# Shaping an antibody interface against ribosomal protein uS19c

The starting design is an antibody Fv set against a loop and neighbouring strands of small ribosomal subunit protein uS19c. All structures and effects on binding described here are computed, not measured.

Target: MSRSLKKIPFISLSLLTKIEKMNKIGSNRNIIITWSRSSTILPLMVGYTFAVYNGREHIPLLISDQMIGYKLGEFVQTRVYLGHTKTDKKSKR

Starting design: VH: EVQLVESGGGLVQPGGSLRLSCATSGFTISKYYMSWVRQAPGKGLVWIGEVLLIKGKTNYTPSLKDQFTISRDNAKNTLYLQMNSLRAEDTAVYYCTRDPDLSEKPYTNSIAYWGQGTLVTVSS VL: DIQMTQSPSSLSASVGDRVTITCRASQDIYNFLNWYQQKPGKAPKLLIYYADKLESGVPSRFSGSGSGTDFTFTISSLQPEDIATYYCQQGLTSPWTFGQGTKLEIK

Modelled complex:
Amino acid sequence: MSRSLKKIPFISLSLLTKIEKMNKIGSNRNIIITWSRSSTILPLMVGYTFAVYNGREHIPLLISDQMIGYKLGEFVQTRVYLGHTKTDKKSKR
Amino acid sequence: EVQLVESGGGLVQPGGSLRLSCATSGFTISKYYMSWVRQAPGKGLVWIGEVLLIKGKTNYTPSLKDQFTISRDNAKNTLYLQMNSLRAEDTAVYYCTRDPDLSEKPYTNSIAYWGQGTLVTVSS
Amino acid sequence: DIQMTQSPSSLSASVGDRVTITCRASQDIYNFLNWYQQKPGKAPKLLIYYADKLESGVPSRFSGSGSGTDFTFTISSLQPEDIATYYCQQGLTSPWTFGQGTKLEIK
């Protein structure tokens, strides 16, 4: 059995608690700030906007059905501090 | 062209009720967050509440939630604001608003489109 | 509720002046700050979103900066048509609260 077949999805407990509280209030427009790039996107997260840290700032990301099962960090590219790395991958016209 | 046109404002006595309408065109009303914002004469802007994308769901400024009800009629492309138990401090211009096109802006909860407003005066 | 405090409440400036308005949030709102212009008798108009992004069709003399709790709105060279009241608004957590406004007049 490979380790990938046994892998348990990770989600931070604090993030899950925030989502449950917002579901009770009934608003999915509040921005959920997170550093947890490794958290798995769950169905209850769909329709919320997460601001996910990329190393410099929090990038807003709207969660859709098609993103379930992926990690938050897979949709927000990492950035290093300016001076060494080009951060713009869209160079064509 | 996106258009938002409020109507139904006027003079109403304290304790009374009034329903405002916002006729919309140029977009599918069910695909956008829409809100009501008010401004008392000479005062700042106060967000009242919004209709969410999930059918039947709304969200309000907590102090106003017992007094106001927001609804929409998708077939008529119209947003409504039901106002109850009105008082003098509810005298204001009421604006109908819509959020930006998501393809053009990240979700920033900014208010890209505003109607011209309709005046509600609560006075004896 | 997140409180937004603008400074100054009003100001007068001459055509061509650099004008600066500040907005302070009662808690960290990251970059979720928007700026609006309201001319007398008119509805507000979105000028700047996400702290420093210029709305389409807005003249380049308008700009925004800041993050966290302290934000700045700047008009690089004041024009006569810029007579208005300016509002900041936070977009992090509902209710979407506005600053009290800054009334700008021409000397």

Binder residues carry H: (heavy chain) or L: (light chain), and target residues have no prefix. Numbering runs sequentially along each chain.

The target's loop residue R29 forms salt bridges with H:E50 and H:D99, hydrogen-bonds to H:N109 and lies against H:Y33, H:L52 and L:W96. CDR-L3 follows N30 and I31. On the strands, L:Y30, L:F32 and L:Y50 cover I33, A51, H58 and P60, while H:P106 and H:Y107 meet P60 and T49.

## Round 1

What happens with H:Y33R in CDR-H1, plus H:P106D and H:N109G in CDR-H3?

Result: The variant is predicted to bind far worse and is dropped. It cannot be placed reliably, so its contacts are unknown. Two of R29's partners change, one to a positive side chain that might repel it.

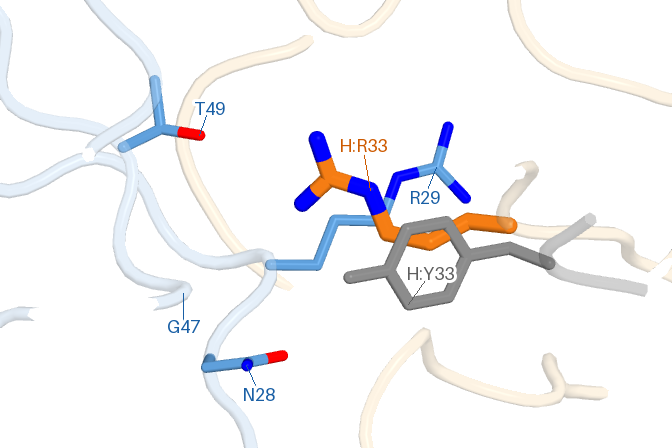
H:Y33R near N28, R29, G47 and T49, with the old side chain gray, the new one orange and target residues blue. The close-ups each come from a single predicted structure, whose polar contacts are dashed; the discussion ignores those that don't recur across predictions.

## Round 2

How do H:I54V in CDR-H2 and L:L92I and L:W96R in CDR-L3 fare?

Result: They are predicted to be tolerated, with no gain, and are not kept. H:V54 gives up only a glancing contact with N28. L:I92 stops packing against I31 but retains the backbone hydrogen bond, which needs no particular side chain. L:R96 puts a like charge beside R29, perhaps offset by a new contact between H:L102 and L62.

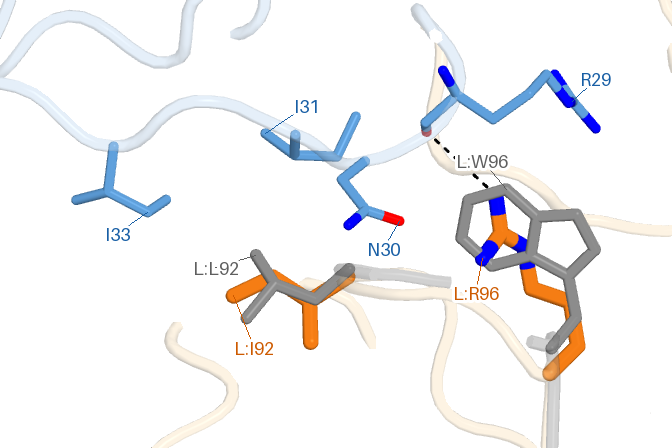
L:L92I and L:W96R with R29, N30, I31 and I33.

## Round 3

What follows from H:E50Y in CDR-H2, H:Y107F in CDR-H3 and L:G91L in CDR-L3?

Result: Predicted binding is about level, so the starting design stays. H:Y50 still lies against R29 but cannot form a salt bridge, suggesting that this one is dispensable here. H:F107 moves from T49 to P60, and L:L91 only grazes I31, as the glycine does.

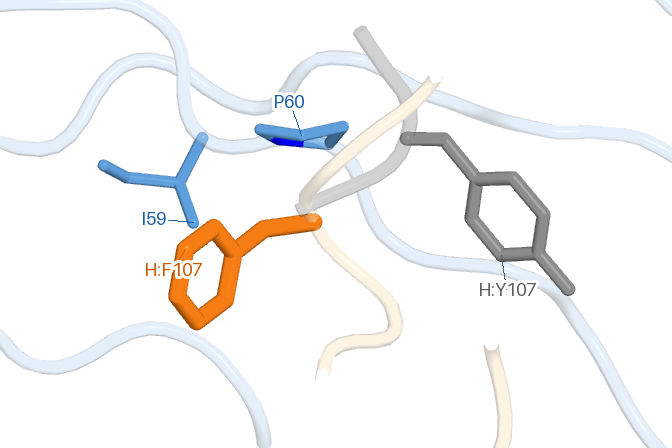
H:Y107F near I59 and P60, with the old binder overlaid on the new pose.

## Round 4

What about H:I54M in CDR-H2, H:K105P in CDR-H3 and L:T93A in CDR-L3?

Result: The trio outperforms the start in silico and becomes the best design so far. The contacts do not explain why: neither H:M54 nor H:P105 holds the target steadily, and L:A93 touches N30 less than the threonine does. Proline may stiffen its loop, but no mutation is tested alone.

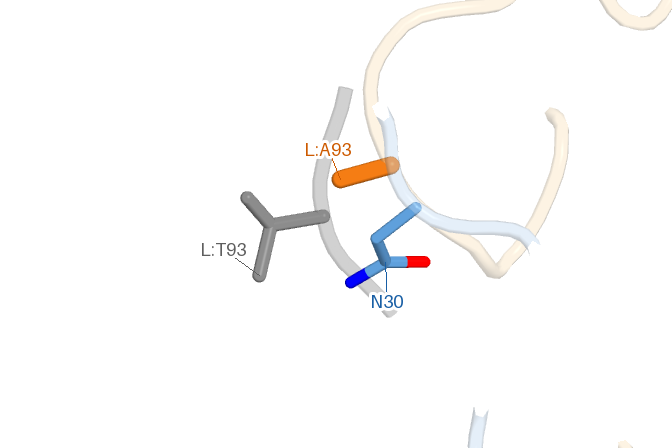
L:T93A beside N30.

## Round 5

How does the design respond to H:Y33W, H:L52Y and H:N109W, one in each heavy-chain CDR?

Result: This set is expected to hurt and is discarded. H:W33 loses the hydrogen bond to N28, H:Y52 leaves R29, and H:W109 trades two hydrogen bonds to R29 for packing against R29 and I31. Bulk appears a poor substitute for polar partners around this loop.

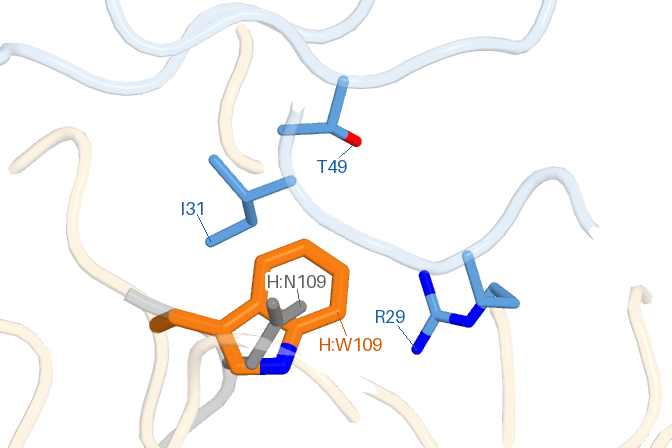
H:N109W with R29, I31 and T49, the old binder overlaid on the new pose.

## Round 6

What does H:P106Y in CDR-H3 do alone?

Result: It is predicted to be advantageous and is carried forward. The proline rests on P60, whereas the tyrosine lightly touches E57, I59 and P60, and H:L102 now meets L62. Tyrosine has longer reach and, unlike proline, a backbone NH. Either could help the loop settle along the strand, though such faint contacts leave the cause uncertain.

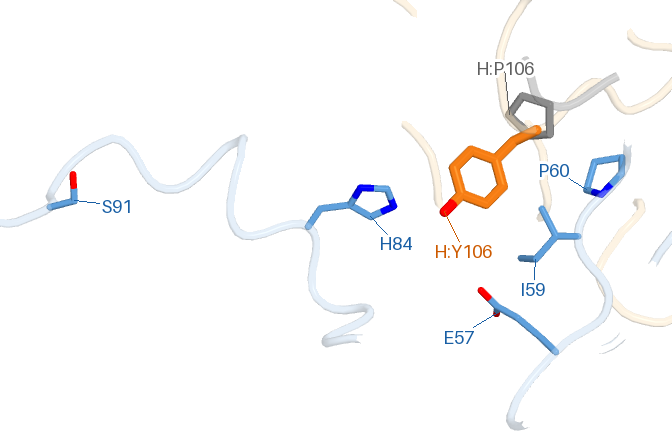
H:P106Y near E57, I59 and P60.

## Round 7

What comes of H:S35T in CDR-H1, H:L102F in CDR-H3 and L:L92F in CDR-L3?

Result: The variant underperforms the best design so far in silico and is set aside. H:T35 still grazes R29, L:F92 keeps its contacts with I31 and I33, and H:F102 adds K92 to L62. However, the binder shifts and H:D99 loses its salt bridge to R29, which may outweigh the extra packing.

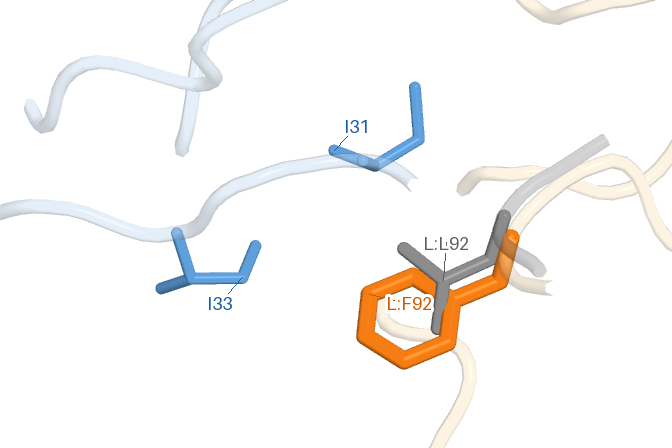
L:L92F beside I31 and I33.

## Round 8

Where do H:L102P in CDR-H3, L:N31K in CDR-L1 and L:L92S in CDR-L3 lead?

Result: Together they are predicted to strengthen binding, and all are adopted. H:P102 stays on L62, and L:K31 only brushes E57. L:S92 sheds the packing against I31 and I33 but keeps its backbone bond to I31. Although two hydrogen bonds to R29 disappear, H:Y33 gains packing against G47 and L62 and a hydrogen bond to G47's backbone. That closer fit may explain the gain.

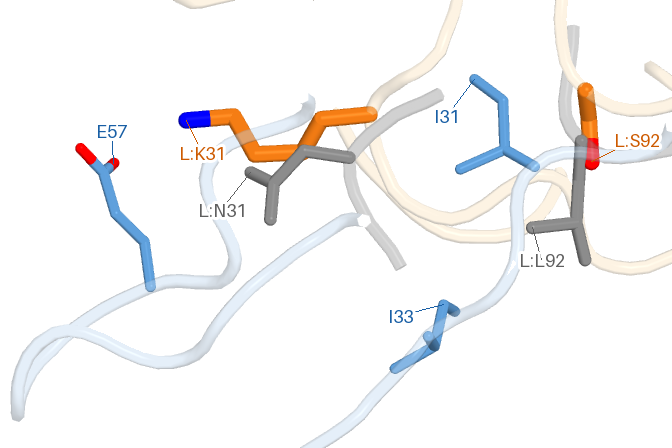
L:L92S and L:N31K with I31, I33 and E57.

## Round 9

What is the effect of H:N109G in CDR-H3 with L:Y30K and L:K31R in CDR-L1?

Result: They are predicted to be very damaging and are rejected. L:R31 gains a salt bridge to E57, but H:G109 has no side chain to bond with R29, and L:K30 loses the hydrogen bond to H58's backbone. The pose moves, taking H:Y33 off G47 and L62. One new charge pair apparently cannot repay these losses.

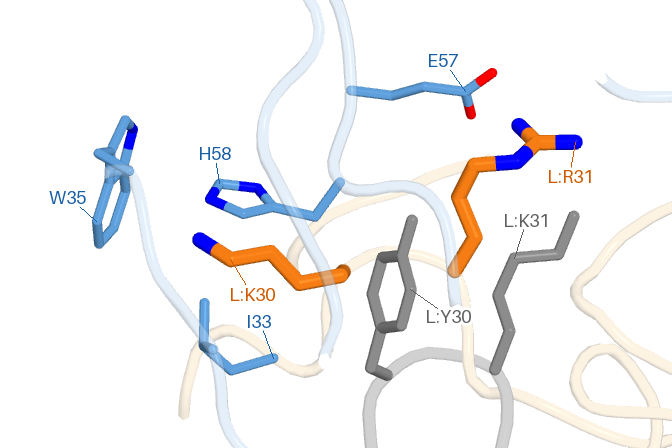
L:Y30K and L:K31R with I33, W35, E57 and H58.

## Round 10

How do H:Y33E in CDR-H1, H:N59Y in CDR-H2 and L:Y30L in CDR-L1 compare?

Result: Predicted binding weakens sharply, and none is kept. H:E33 forms a salt bridge with R29 but abandons G47 and L62, which the broad ring reaches together. H:Y59 and L:L30 lose hydrogen bonds to the backbones of S27 and H58 respectively, and the binder changes position.

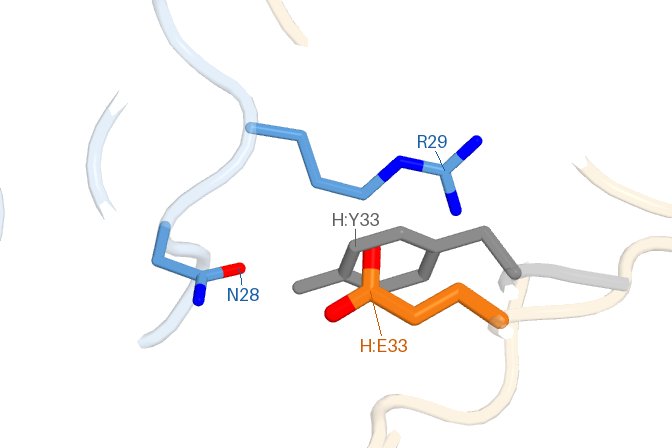
H:Y33E near N28 and R29, with the old binder overlaid on the new pose.

## Round 11

What happens with H:L53N in CDR-H2, H:Y106F in CDR-H3 and L:Y50H in CDR-L2?

Result: The design underperforms by a wide margin in silico and is dropped. H:N53 leaves G47. H:F106 lacks the hydroxyl that bonds to E57 and also loses the backbone bond to P60. The shorter L:H50 keeps P60 but misses E57 and H58. Packing alone seems insufficient along this strand.

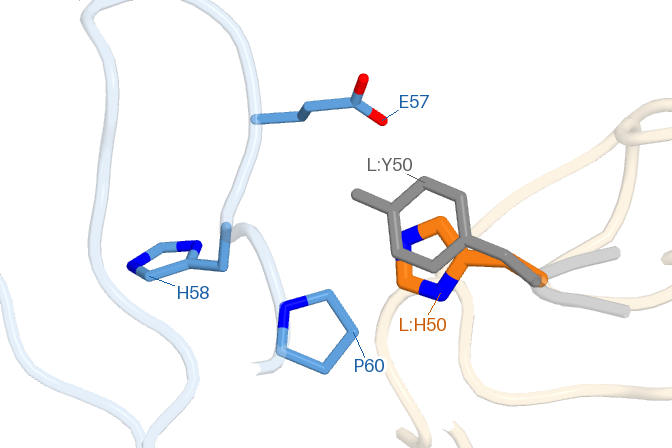
L:Y50H with E57, H58 and P60.

## Round 12

What about H:Y33D, H:N59Q and H:Y106V, spread across the heavy-chain CDRs?

Result: These are expected to hurt considerably and are not retained. H:D33 pairs with R29 but gives up G47 and L62, much as in round 10. H:Q59 switches its hydrogen bond from S27 to N28. The small H:V106 keeps only packing on P60, losing I59 and both hydrogen bonds.

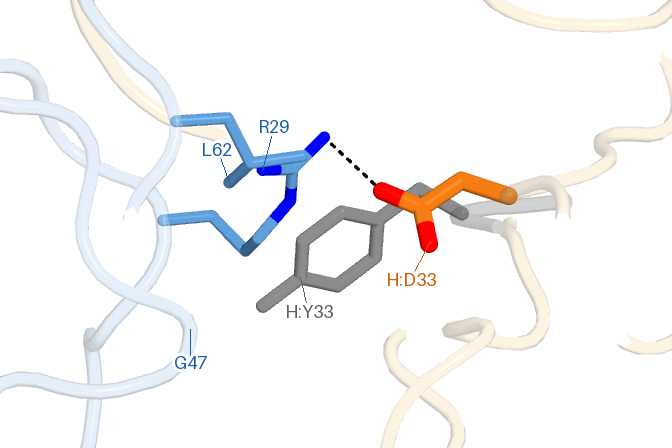
H:Y33D with R29, G47 and L62.

## Round 13

How do H:D99P in CDR-H3, L:Y30W in CDR-L1 and L:Y50W in CDR-L2 fare?

Result: The variant is predicted to bind worse and is discarded. H:P99 removes a salt bridge to R29. L:W30 spreads over I33, W35 and H58, and L:W50 stays on P60, but neither bonds to H58's backbone as the tyrosines do. The larger rings seem not to compensate for the lost polar contacts.

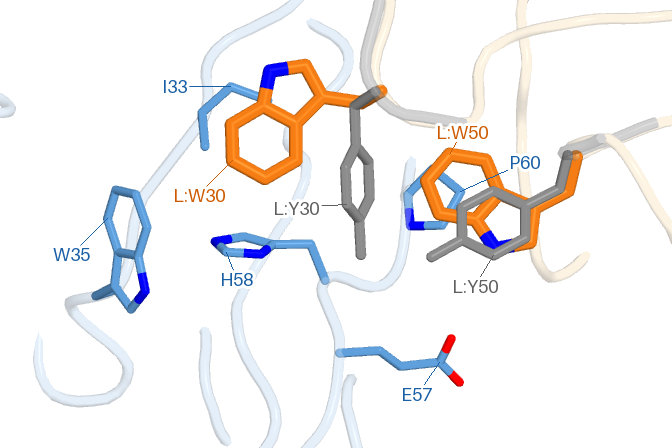
L:Y50W and L:Y30W with I33, W35, E57, H58 and P60.

## Round 14

What follows from H:L53V and H:M54D in CDR-H2 with L:Y50M in CDR-L2?

Result: Predicted binding is essentially unchanged, and the best design so far stands. H:V53 leaves G47, H:D54 trades packing on G47 and Y48 for a like charge near D65, and L:M50 keeps only P60. A new salt bridge from H:K55 to D65 and a hydrogen bond from H:Y33 to R29 may balance this.

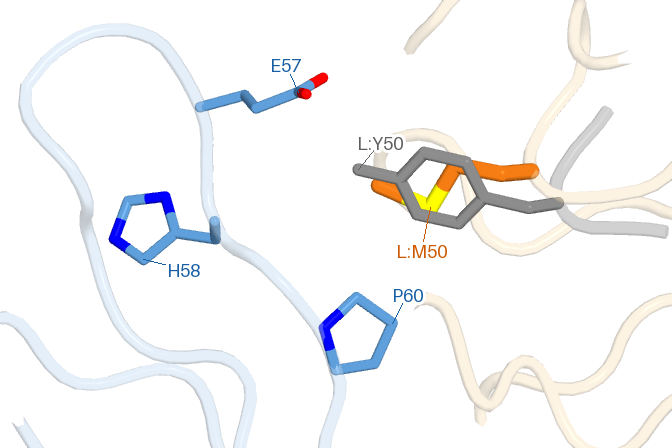
L:Y50M near E57, H58 and P60.

## Round 15

What comes of H:Y106R and H:Y107M in CDR-H3 with L:Y30G in CDR-L1?

Result: They are predicted to weaken binding greatly and are set aside. Both heavy-chain tyrosines bond to P60's backbone, and neither replacement does. H:R106 only packs against P60, forming no salt bridge with E57, while H:M107 leaves T49 and L62. L:G30 loses H58, so the strand is released at several points.

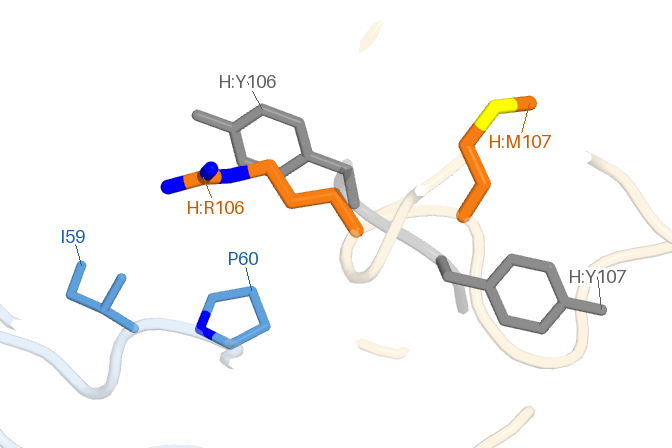
H:Y107M and H:Y106R near I59 and P60, with the old binder overlaid on the new pose.

## Round 16

How does the design respond to H:N109S in CDR-H3, L:K31G in CDR-L1 and L:Y50R in CDR-L2?

Result: The set is predicted to be strongly damaging and is not kept. H:S109 still bonds to R29, and L:G31 loses only a faint touch on E57. L:R50 gains a salt bridge to E57 but loses the bond to H58. As in round 9, the pose shifts and H:Y33 leaves G47 and L62, a plausible source of the loss.

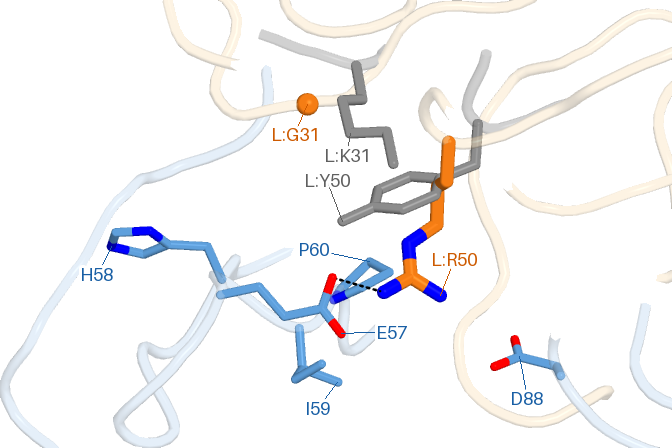
L:Y50R and L:K31G with E57, H58, I59 and P60.

## What this target wants

The best design overall comes from round 8 and carries H:I54M, H:L102P, H:K105P, H:P106Y, L:N31K, L:L92S and L:T93A. It is predicted to bind far better than the start, with a confidently modelled interface.

Final design: VH: EVQLVESGGGLVQPGGSLRLSCATSGFTISKYYMSWVRQAPGKGLVWIGEVLLMKGKTNYTPSLKDQFTISRDNAKNTLYLQMNSLRAEDTAVYYCTRDPDPSEPYYTNSIAYWGQGTLVTVSS VL: DIQMTQSPSSLSASVGDRVTITCRASQDIYKFLNWYQQKPGKAPKLLIYYADKLESGVPSRFSGSGSGTDFTFTISSLQPEDIATYYCQQGSASPWTFGQGTKLEIK

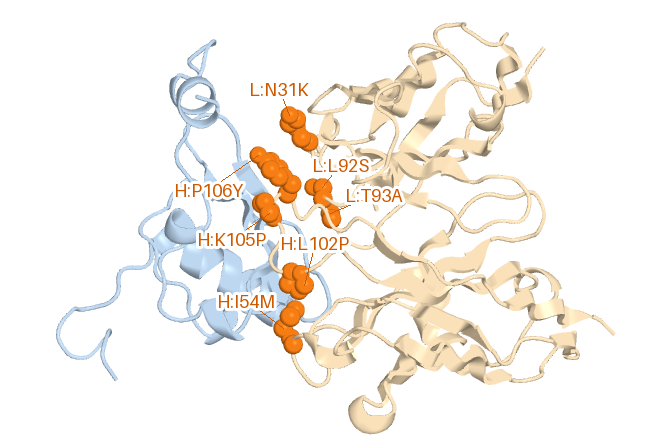
The final complex, with the target pale blue, the binder pale orange and side chains that differ from the start as orange spheres.

Around R29, the predictions favor an acid at H:D99, a polar amide at H:N109 and a tyrosine at H:Y33 that also reaches G47 and L62. H:E50 and L:W96 appear more negotiable.

Along the strand from E57 to L62, they favor rings that both pack and hydrogen-bond: H:Y106, H:Y107, L:Y30 and, less strictly, L:Y50, where methionine is tolerated in one combination. L:F32 supplies nonpolar cover for I31, I33, A51 and P60. A small residue suffices at L:S92, where the backbone binds I31.

The predictions disfavor trading these tyrosines for charges, even when a salt bridge forms, and adding bulk at the expense of hydrogen bonds. Only H:P106Y is tested alone, so the other preferences are inferred from combinations.